User: A lone phenylalanine sits among the many charged residues of a site on alpha-ribazole phosphatase from Pseudomonadota. I want to compare antibody Fv mutants against this target.

Target: MQTLYLIRHTRPRIAPGICYGQFDIDVADSFEEEAGNVLHYLPPLELVIASPLRRARRLAEHLAQAQNCELRSDARLMEKHFGAWEGKAWDDIPRNEIDAWAADVMDYAPPGGESAQEVMQRVRAFMRDLVQLPQQNIALTAHGGSIRAMLASMANVPLAHTLNWQMEYGAVICVRN

Starting Fv: VH: QVQLQESGPGLVKPSETLSLTCTVSGFSVSDSRWHWVRQAPGKGLEWLGVITGYGFIEYNTPFTSRLTISVDTSKNQFSLKLSSVTAADTAVYYCAREDKESFDHWGQGTLVTVSS VL: EIVLTQSPDFQSVTPKEKVTITCRASQSVLDDLHWYQQKPDQSPKLLIKHATTLQSGIPSRFSGSGSGTDFTLTINSLEAEDAATYYCQQAISSLSTFGQGTKLEIK

A model of the two together, with the target as the first chain:
């Protein structure tokens, strides 16, 4: 039975209210303090698997170095791709596209981006491979959307159930798999 | 005082492999992102790729089949190999450190000439 | 791939004048746009990071502005030592790219 530590990346270097998705933004100046706090409360780990996005991978590199354990990267852990919305303030996204999204939260994809259903598909595929691994204590560094998808997969509930779940930057969610 | 220094042969024959090493002092190669950038004579800067101390690598698309970047943490170095070189690969090669997306420290550069 | 297009490619300039160089990105890079100066036979030198932040040790006559797709480097009172080639650079994608360069020469 695996114990998983699902960790949201630390604070990114970006103004609040901006849609960023898969933009590869770096960490804020508070990174060292935030990463130290995350590390302080973790038990010994056997493996860290990271989203390849810089903000999540920087945290994973810090944890793997401190724990002296193996580090892997998996693109299926990346945040939802918001396509043409990336880089815009949420308030500046065209109203008709926001309304289309609200009408079909699971299947609507921003232009050039992913739907929530597509995120769920790649996250479920990742979770199927994860359970085959021999390691017992695994940290996963990822993003709000992809962590919600992982939790929905593990609990076998619709992703819509998780959309209002809030988690702070650097939050650690411990689950048995 | 972070310092970077490129080293390697200045002359390489066509079809052979260009091999360079960047030696880092004043900072651990494990703690940052490290880039290779080149500049052909009279031309602009061309980004080649990046490596981290934990071996994450990204290559510029035209070079994915010929370029290898590696890191040696015990020597505090990272290296570049470019295979099957032609005269078009003649350039000054720079190594650089990334700090929060910008390249704040650069080596002096080393000219590599590809000639028979 | 994000293409950065600088303007002009070349400019002959007079000392003490104001000089403006532009960089246009093919898609938004937010503030992930950095400026470098390269003098002949030297390595590039970081001038401005994140569009507007002056790097330590750079004279205050240099400034940067812009966000999204349109960026400007300004030299408010040009000095002879500012004759160089200037490059913009982004790293918001995993593939970093540079502009083609702007060469400034003294008249």
């Amino acid at each position: 039975m695996q114990t998983l530590y699902l960790i949201r990346h630390t604070r990114p270097r970006i103004a609040p209210g901006i849609c960023y998705g898969q933009f590869d933004i770096d960490v804020a100046d508070s990174f060292e303090e935030e990463a130290g706090n995350v590390l302080h409360y973790l038990p010994p780990l056997e493996l860290v698997i990271a989203s390849p996005l810089r903000r999540a991978r920087r945290l994973a590199e810090h944890l793997a170095q401190a724990q002296n354990c193996e580090l892997r990267s998996d693109a299926r852990l990346m945040e939802k791709h918001f396509g043409a919305w990336e880089g815009k303030a949420w308030d500046d996204i065209p109203r008709n596209e926001i309304d289309a999204w609200a009408a079909d939260v699971m299947d609507y994809a921003p232009p050039g981006g992913e739907s929530a259903q597509e995120v769920m598909q790649r996250v479920r595929a990742f979770m199927r491979d994860l359970v085959q691994l021999p390691q017992q204590n695994i940290a996963l560094t990822a993003h709000g959307g992809s962590i919600r998808a992982m939790l929905a997969s593990m609990a076998n509930v619709p992703l819509a159930h998780t959309l209002n779940w809030q988690m702070e930057y650097g939050a650690v969610i411990c689950v048995r798999n | 005082q972070v310092q970077l220094q490129e080293s390697g042969p200045g002359l390489v024959k066509p079809s052979e492999t260009l091999s360079l090493t960047c030696t880092v002092s004043g900072f651990s190669v494990s703690d940052s992102r490290w880039h290779w950038v080149r500049q052909a004579p009279g031309k602009g800067l061309e980004w080649l790729g990046v490596i981290t101390g934990y071996g994450f690598i990204e290559y510029n698309t035209p070079f994915t089949s010929r370029l290898t970047i590696s890191v040696d943490t015990s020597k505090n170095q990272f290296s570049l190999k470019l295979s099957s070189v032609t005269a078009a690969d003649t350039a000054v090669y720079y190594c650089a450190r990334e700090d929060k997306e910008s390249f704040d420290h650069w080596g002096q550069g080393t000219l590599v000439t590809v000639s028979s | 791939e994000i293409v950065l297009t600088q303007s002009p490619d070349f400019q002959s300039v007079t000392p003490k004048e104001k000089v403006t160089i532009t960089c246009r990105a093919s898609q938004s890079v937010l503030d992930d746009l950095h400026w470098y100066q390269q003098k002949p036979d030297q390595s590039p030198k970081l001038l401005i990071k994140h569009a507007t932040t002056l790097q330590s040790g750079i004279p205050s006559r240099f400034s940067g502005s812009g966000s999204g797709t349109d960026f400007t480097l300004t030299i408010n009172s040009l000095e002879a030592e500012d004759a160089a080639t200037y490059y913009c650079q982004q790293a918001i994608s995993s593939l970093s790219t540079f502009g083609q360069g702007t060469k400034l020469e003294i008249k």

Advisor: All structures and binding effects here are computed, not measured. Numbering is sequential along each chain. Antibody residues are marked heavy or light, and the rest belong to the target.

User: The starting design has no reliable pose, so its contacts are unknown. Does binding go down with heavy Glu101→Thr in CDR-H3?

Advisor: Yes, predicted binding goes down. The mutant also lacks a reliable pose, so contacts cannot explain why. The start remains the current lead.

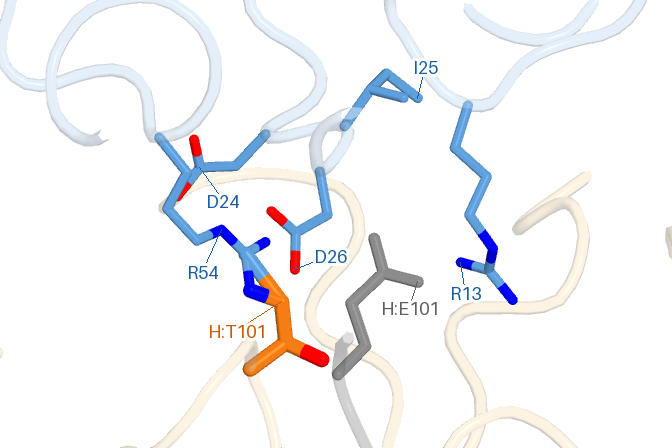
Heavy Glu101→Thr near Arg13, Asp26 and Arg54, with the old side chain gray, the new one orange and target residues blue. Dashes in these pictures mark polar contacts in a single prediction; the description keeps to bonds found in a majority of the models.

User: How does heavy Arg33→Gln, in CDR-H1, affect the favourability of binding?

Advisor: It is predicted to rise, and this mutant becomes the current lead. A credible pose appears, with the glutamine hydrogen-bonding to Arg57. Removing a positive charge beside the target's arginines probably relieves repulsion.

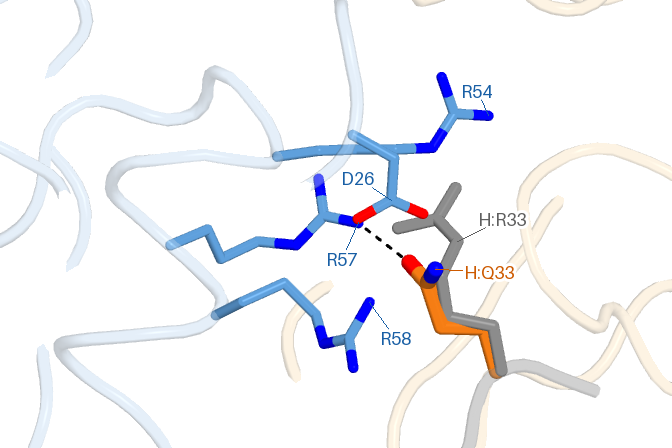
Heavy Arg33→Gln near Arg54, Arg57 and Arg58.

User: Light Ser93 in CDR-L3 grazes Asp24. Does light Ser93→Ala at least match the current lead?

Advisor: No, it falls far short in the prediction, with no dependable pose. The hydroxyl may support the loop's shape, since so faint a contact hardly explains the loss.

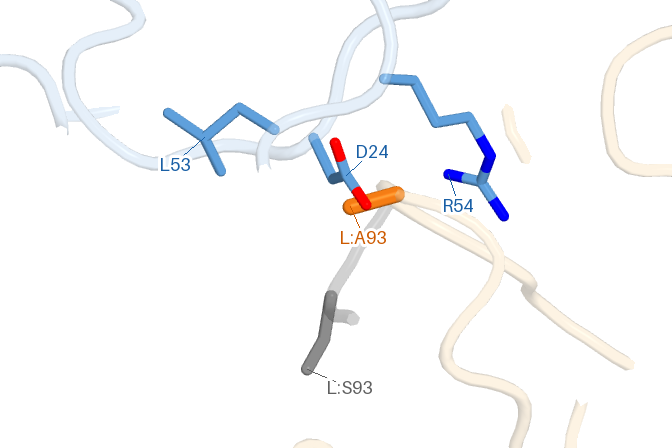
Light Ser93→Ala laid onto the earlier pose, near Asp24, Leu53 and Arg54.

User: Light Asp31 in CDR-L1 forms a salt bridge with Arg13. Would ordering light Asp31→Tyr get me a better binder?

Advisor: No, a far worse one is expected, and its placement is uncertain. A bulky, neutral ring presumably cannot replace the charge pairing.

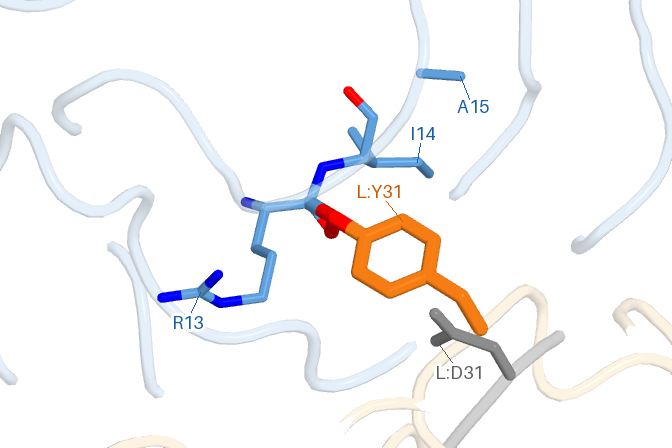
Light Asp31→Tyr near Arg13, Ile14 and Ala15.

User: Light Leu30 rests against Ile14 and Gly87. Would light Leu30→Ser improve the binder?

Advisor: Probably not; it looks far worse in the model. No trustworthy pose remains, perhaps because this docking arrangement relies on leucine's nonpolar bulk between the target's loops.

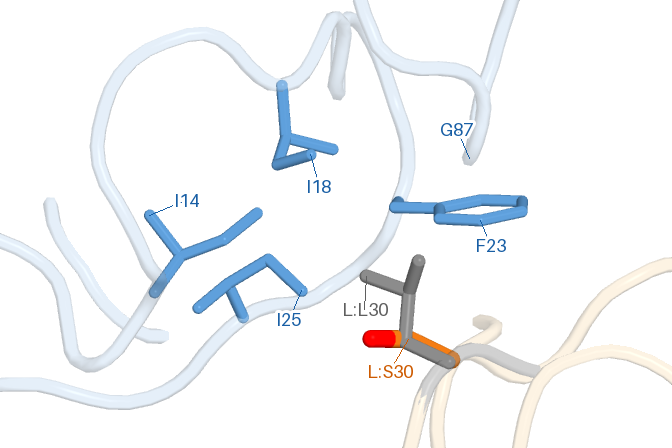
Light Leu30→Ser laid onto the earlier pose, near Ile14, Phe23 and Gly87.

User: Light Ser94 in CDR-L3 only brushes Asp24. Does light Ser94→Leu hold the target more firmly?

Advisor: Yes, more firmly by prediction, and the edit is kept. The leucine packs against Leu53, probably burying hydrophobic surface that serine leaves uncovered.

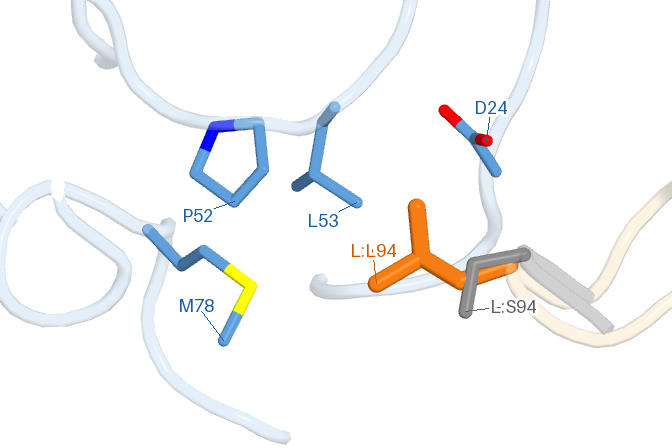
Light Ser94→Leu near Asp24, Pro52, Leu53 and Met78.

User: In this lead, heavy Glu101 forms a salt bridge with Arg13, hydrogen-bonds to the Asp26 backbone and lies against Arg54. Does heavy Glu101→Thr lower binding here?

Advisor: Yes, computed binding drops. Threonine keeps only the Arg54 packing, and light His50 loses its hydrogen bond to Arg13. The short, neutral side chain seems unable to reach glutamate's polar partners.

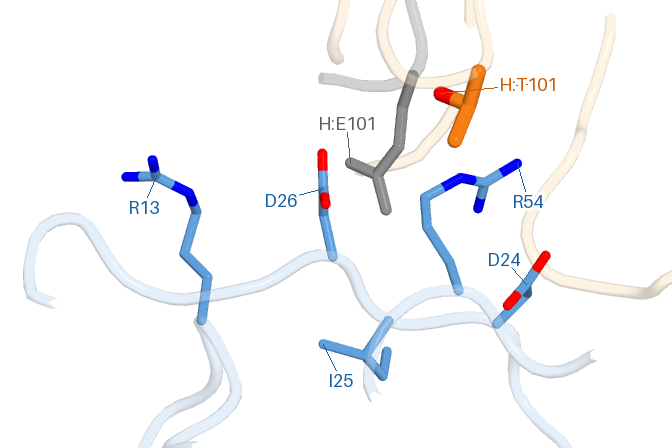
Heavy Glu101→Thr near Arg13, Asp26 and Arg54.

User: Light Asp32 in CDR-L1 has no lasting target contact. What does light Asp32→Asn do to the energetics?

Advisor: Binding is modelled as more favourable, so the edit joins the current lead. Asparagine has no lasting contact either, and the hydrogen bond from light His50 to Arg13 disappears. The contacts do not explain this gain.

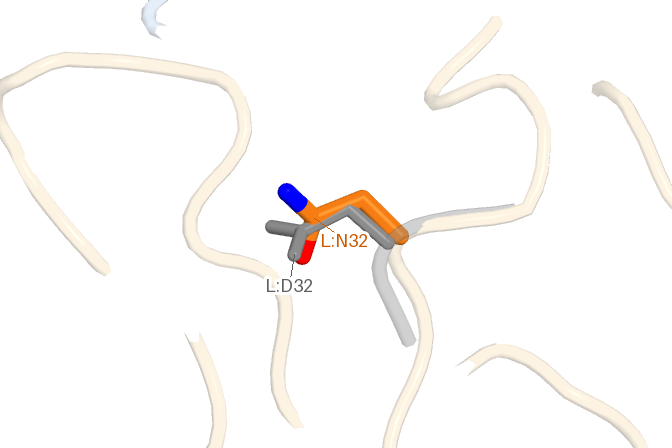
Light Asp32→Asn, with no target residue close enough to draw.

User: Light Asp31 still pairs with Arg13. Is light Asp31→Gln at least as good as the current lead?

Advisor: No, it is predicted to fall short. Glutamine makes no stable target contact. Together with the tyrosine result, this suggests that the negative charge matters and polarity alone is insufficient.

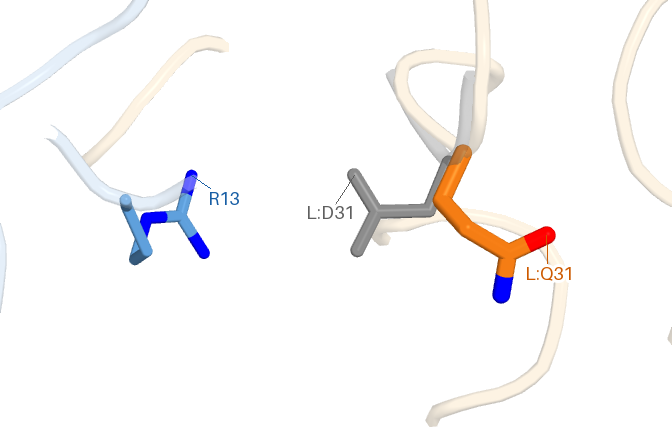
Light Asp31→Gln near Arg13.

User: Light Ile92 in CDR-L3 packs against Phe23 and Ile25, and its backbone hydrogen-bonds to that of Asp24. Would light Ile92→Ala be a better one to order?

Advisor: No, expect a worse binder. Alanine keeps the backbone bond and the Phe23 contact but loses Ile25. A methyl group probably buries too little of this hydrophobic patch.

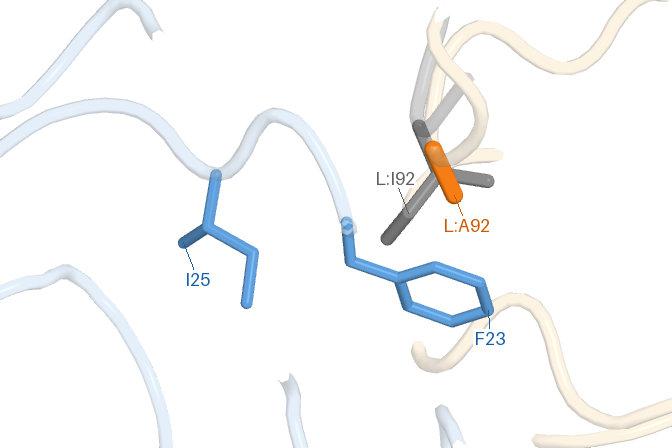
Light Ile92→Ala near Phe23 and Ile25.

User: Heavy Phe56 in CDR-H2 lies against Pro52 and Arg57. Would heavy Phe56→Asp help?

Advisor: Probably not; the prediction is far worse. Aspartate merely skims Ser73. Although an acid might seem suited to Arg57, this spot appears to need a broad face against the proline and arginine.

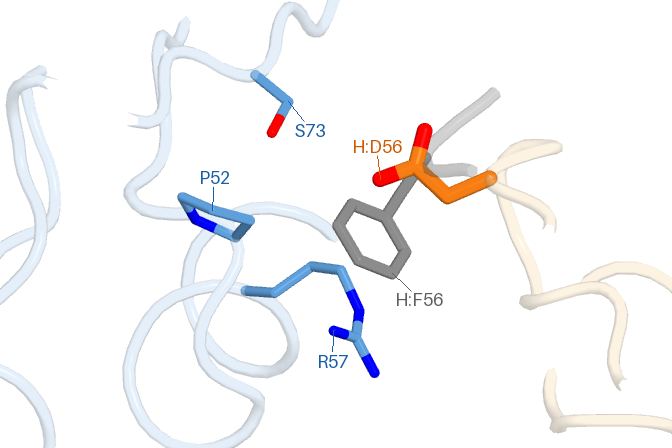
Heavy Phe56→Asp near Pro52, Arg57 and Ser73.

User: Light Ser28 in CDR-L1 lightly touches Phe23 and Gly87. Is the grip firmer with light Ser28→Asn?

Advisor: Yes, the modelled grip is firmer, making this the current lead. Asparagine brushes Glu86 and Lys88 as well, while light Ile92 loses its packing on Ile25. The longer polar reach may help, though such faint contacts are weak evidence.

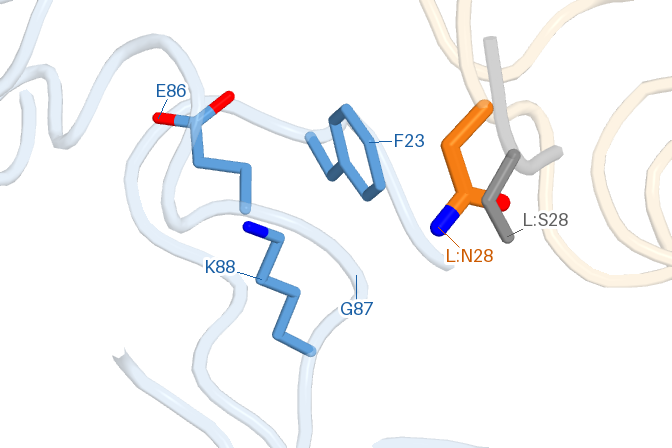
Light Ser28→Asn near Phe23, Glu86, Gly87 and Lys88.

User: Heavy Glu101 now bonds to the Asp26 backbone and packs against Asp26 and Arg54. Does binding fall with heavy Glu101→Ala?

Advisor: Yes, it is predicted to fall. Alanine scarcely reaches either residue. As with threonine, the backbone hydrogen bond is gone, a likely shared cause.

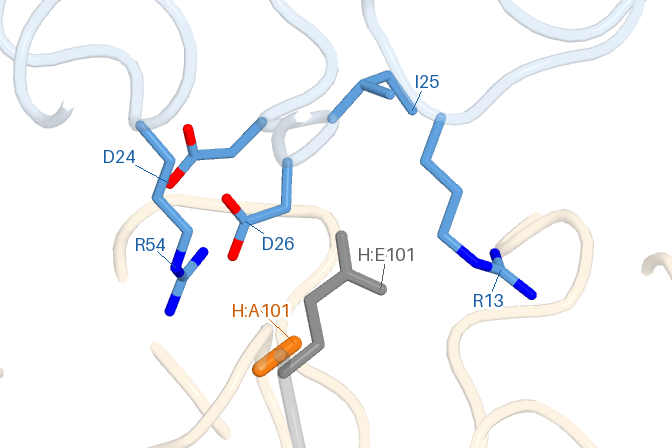
Heavy Glu101→Ala near Arg13, Asp26 and Arg54.

User: Light Leu30 now nestles against Ile14, Phe23 and Gly87. How does light Leu30→Asp affect favourability?

Advisor: It is computed to be about the same, so the current lead stays. Aspartate has no persistent target contact, and the antibody docks differently. That new pose may offset the lost packing, so this does not show that leucine is dispensable in the original one.

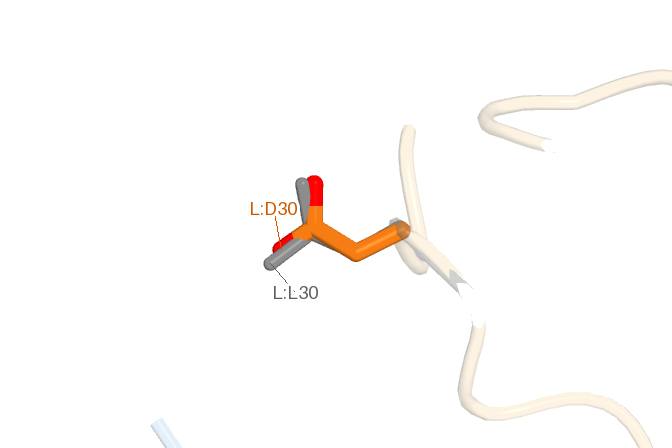
Light Leu30→Asp, with the old binder laid onto the new pose and no target residue close enough to draw.

User: Heavy Tyr54 in CDR-H2 sits against Glu61 and Leu71. Does heavy Tyr54→Trp clear the bar set by the current lead?

Advisor: It roughly matches it in the prediction, and tyrosine stays. Tryptophan keeps both contacts and adds Ala64 and Gln65, which suggests that the smaller ring already supplies the useful packing.

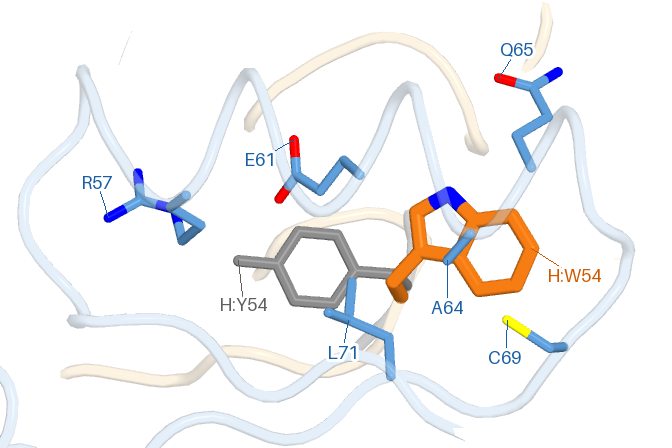
Heavy Tyr54→Trp near Glu61, Ala64, Gln65 and Leu71.

User: Light Gln27 in CDR-L1 just reaches Phe23. Would ordering light Gln27→Gly give me something better?

Advisor: No, an equivalent binder is expected, and the edit is not kept. Glycine loses the contact, which probably contributes little.

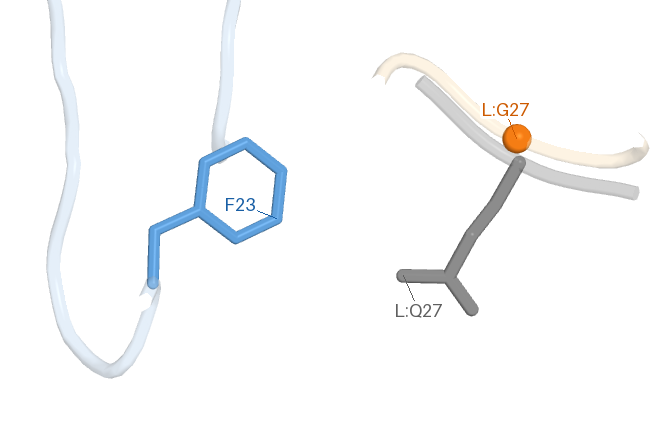
Light Gln27→Gly near Phe23.

User: Light Ile92 retains its Phe23 packing and its backbone bond to Asp24. Would light Ile92→Thr make the binder better?

Advisor: Probably not; predicted binding is worse. Both contacts survive, so they do not explain the drop. Like alanine, threonine may offer too little nonpolar surface.

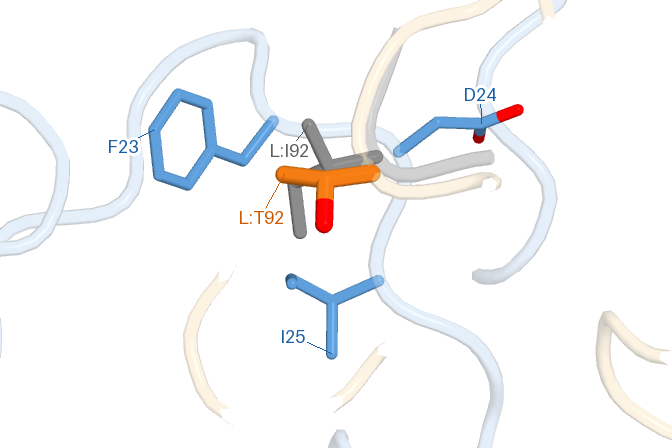
Light Ile92→Thr near Phe23, Asp24 and Ile25.

User: Which design comes out best overall?

Advisor: The one combining heavy Arg33→Gln, light Ser94→Leu, light Asp32→Asn and light Ser28→Asn. It is predicted to bind far better than the start, with a confidently modelled interface.

Its sequence: VH: QVQLQESGPGLVKPSETLSLTCTVSGFSVSDSQWHWVRQAPGKGLEWLGVITGYGFIEYNTPFTSRLTISVDTSKNQFSLKLSSVTAADTAVYYCAREDKESFDHWGQGTLVTVSS VL: EIVLTQSPDFQSVTPKEKVTITCRASQNVLDNLHWYQQKPDQSPKLLIKHATTLQSGIPSRFSGSGSGTDFTLTINSLEAEDAATYYCQQAISLLSTFGQGTKLEIK

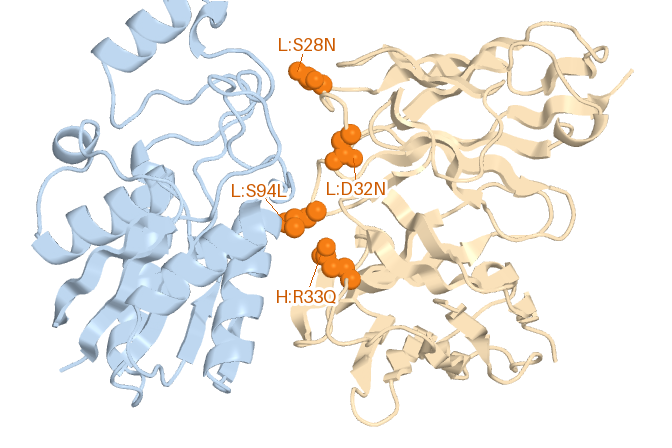
The whole final complex, with the target pale blue, the binder pale orange and side chains that differ from the start as orange spheres.

User: What does this target want from a binder?

Advisor: The predictions favour complementary charges: light Asp31 pairs with Arg13, heavy Glu98 with Arg54 despite lying near Asp26, and heavy Lys100 with Asp29, though no mutant tests the last two. They also favour hydrogen bonds from heavy Gln33 to Arg57 and from heavy Glu101 to the Asp26 backbone. The backbones of light Ala91 and light Ile92 bond to Arg54 and Asp24, respectively.

Around these, the models prefer substantial nonpolar side chains: light Leu30 and light Ile92 against Phe23, light Leu94 against Leu53, heavy Phe56 against Pro52 and Arg57, and tyrosine or tryptophan at heavy 54. For less clear reasons, they prefer asparagine at light 28 and 32 and serine at light 93.

They argue against arginine at heavy 33, neutralising light 31, shortening heavy 101, and small or polar replacements at heavy 56 or light 92. A polar residue at light 30 risks losing or changing the predicted pose.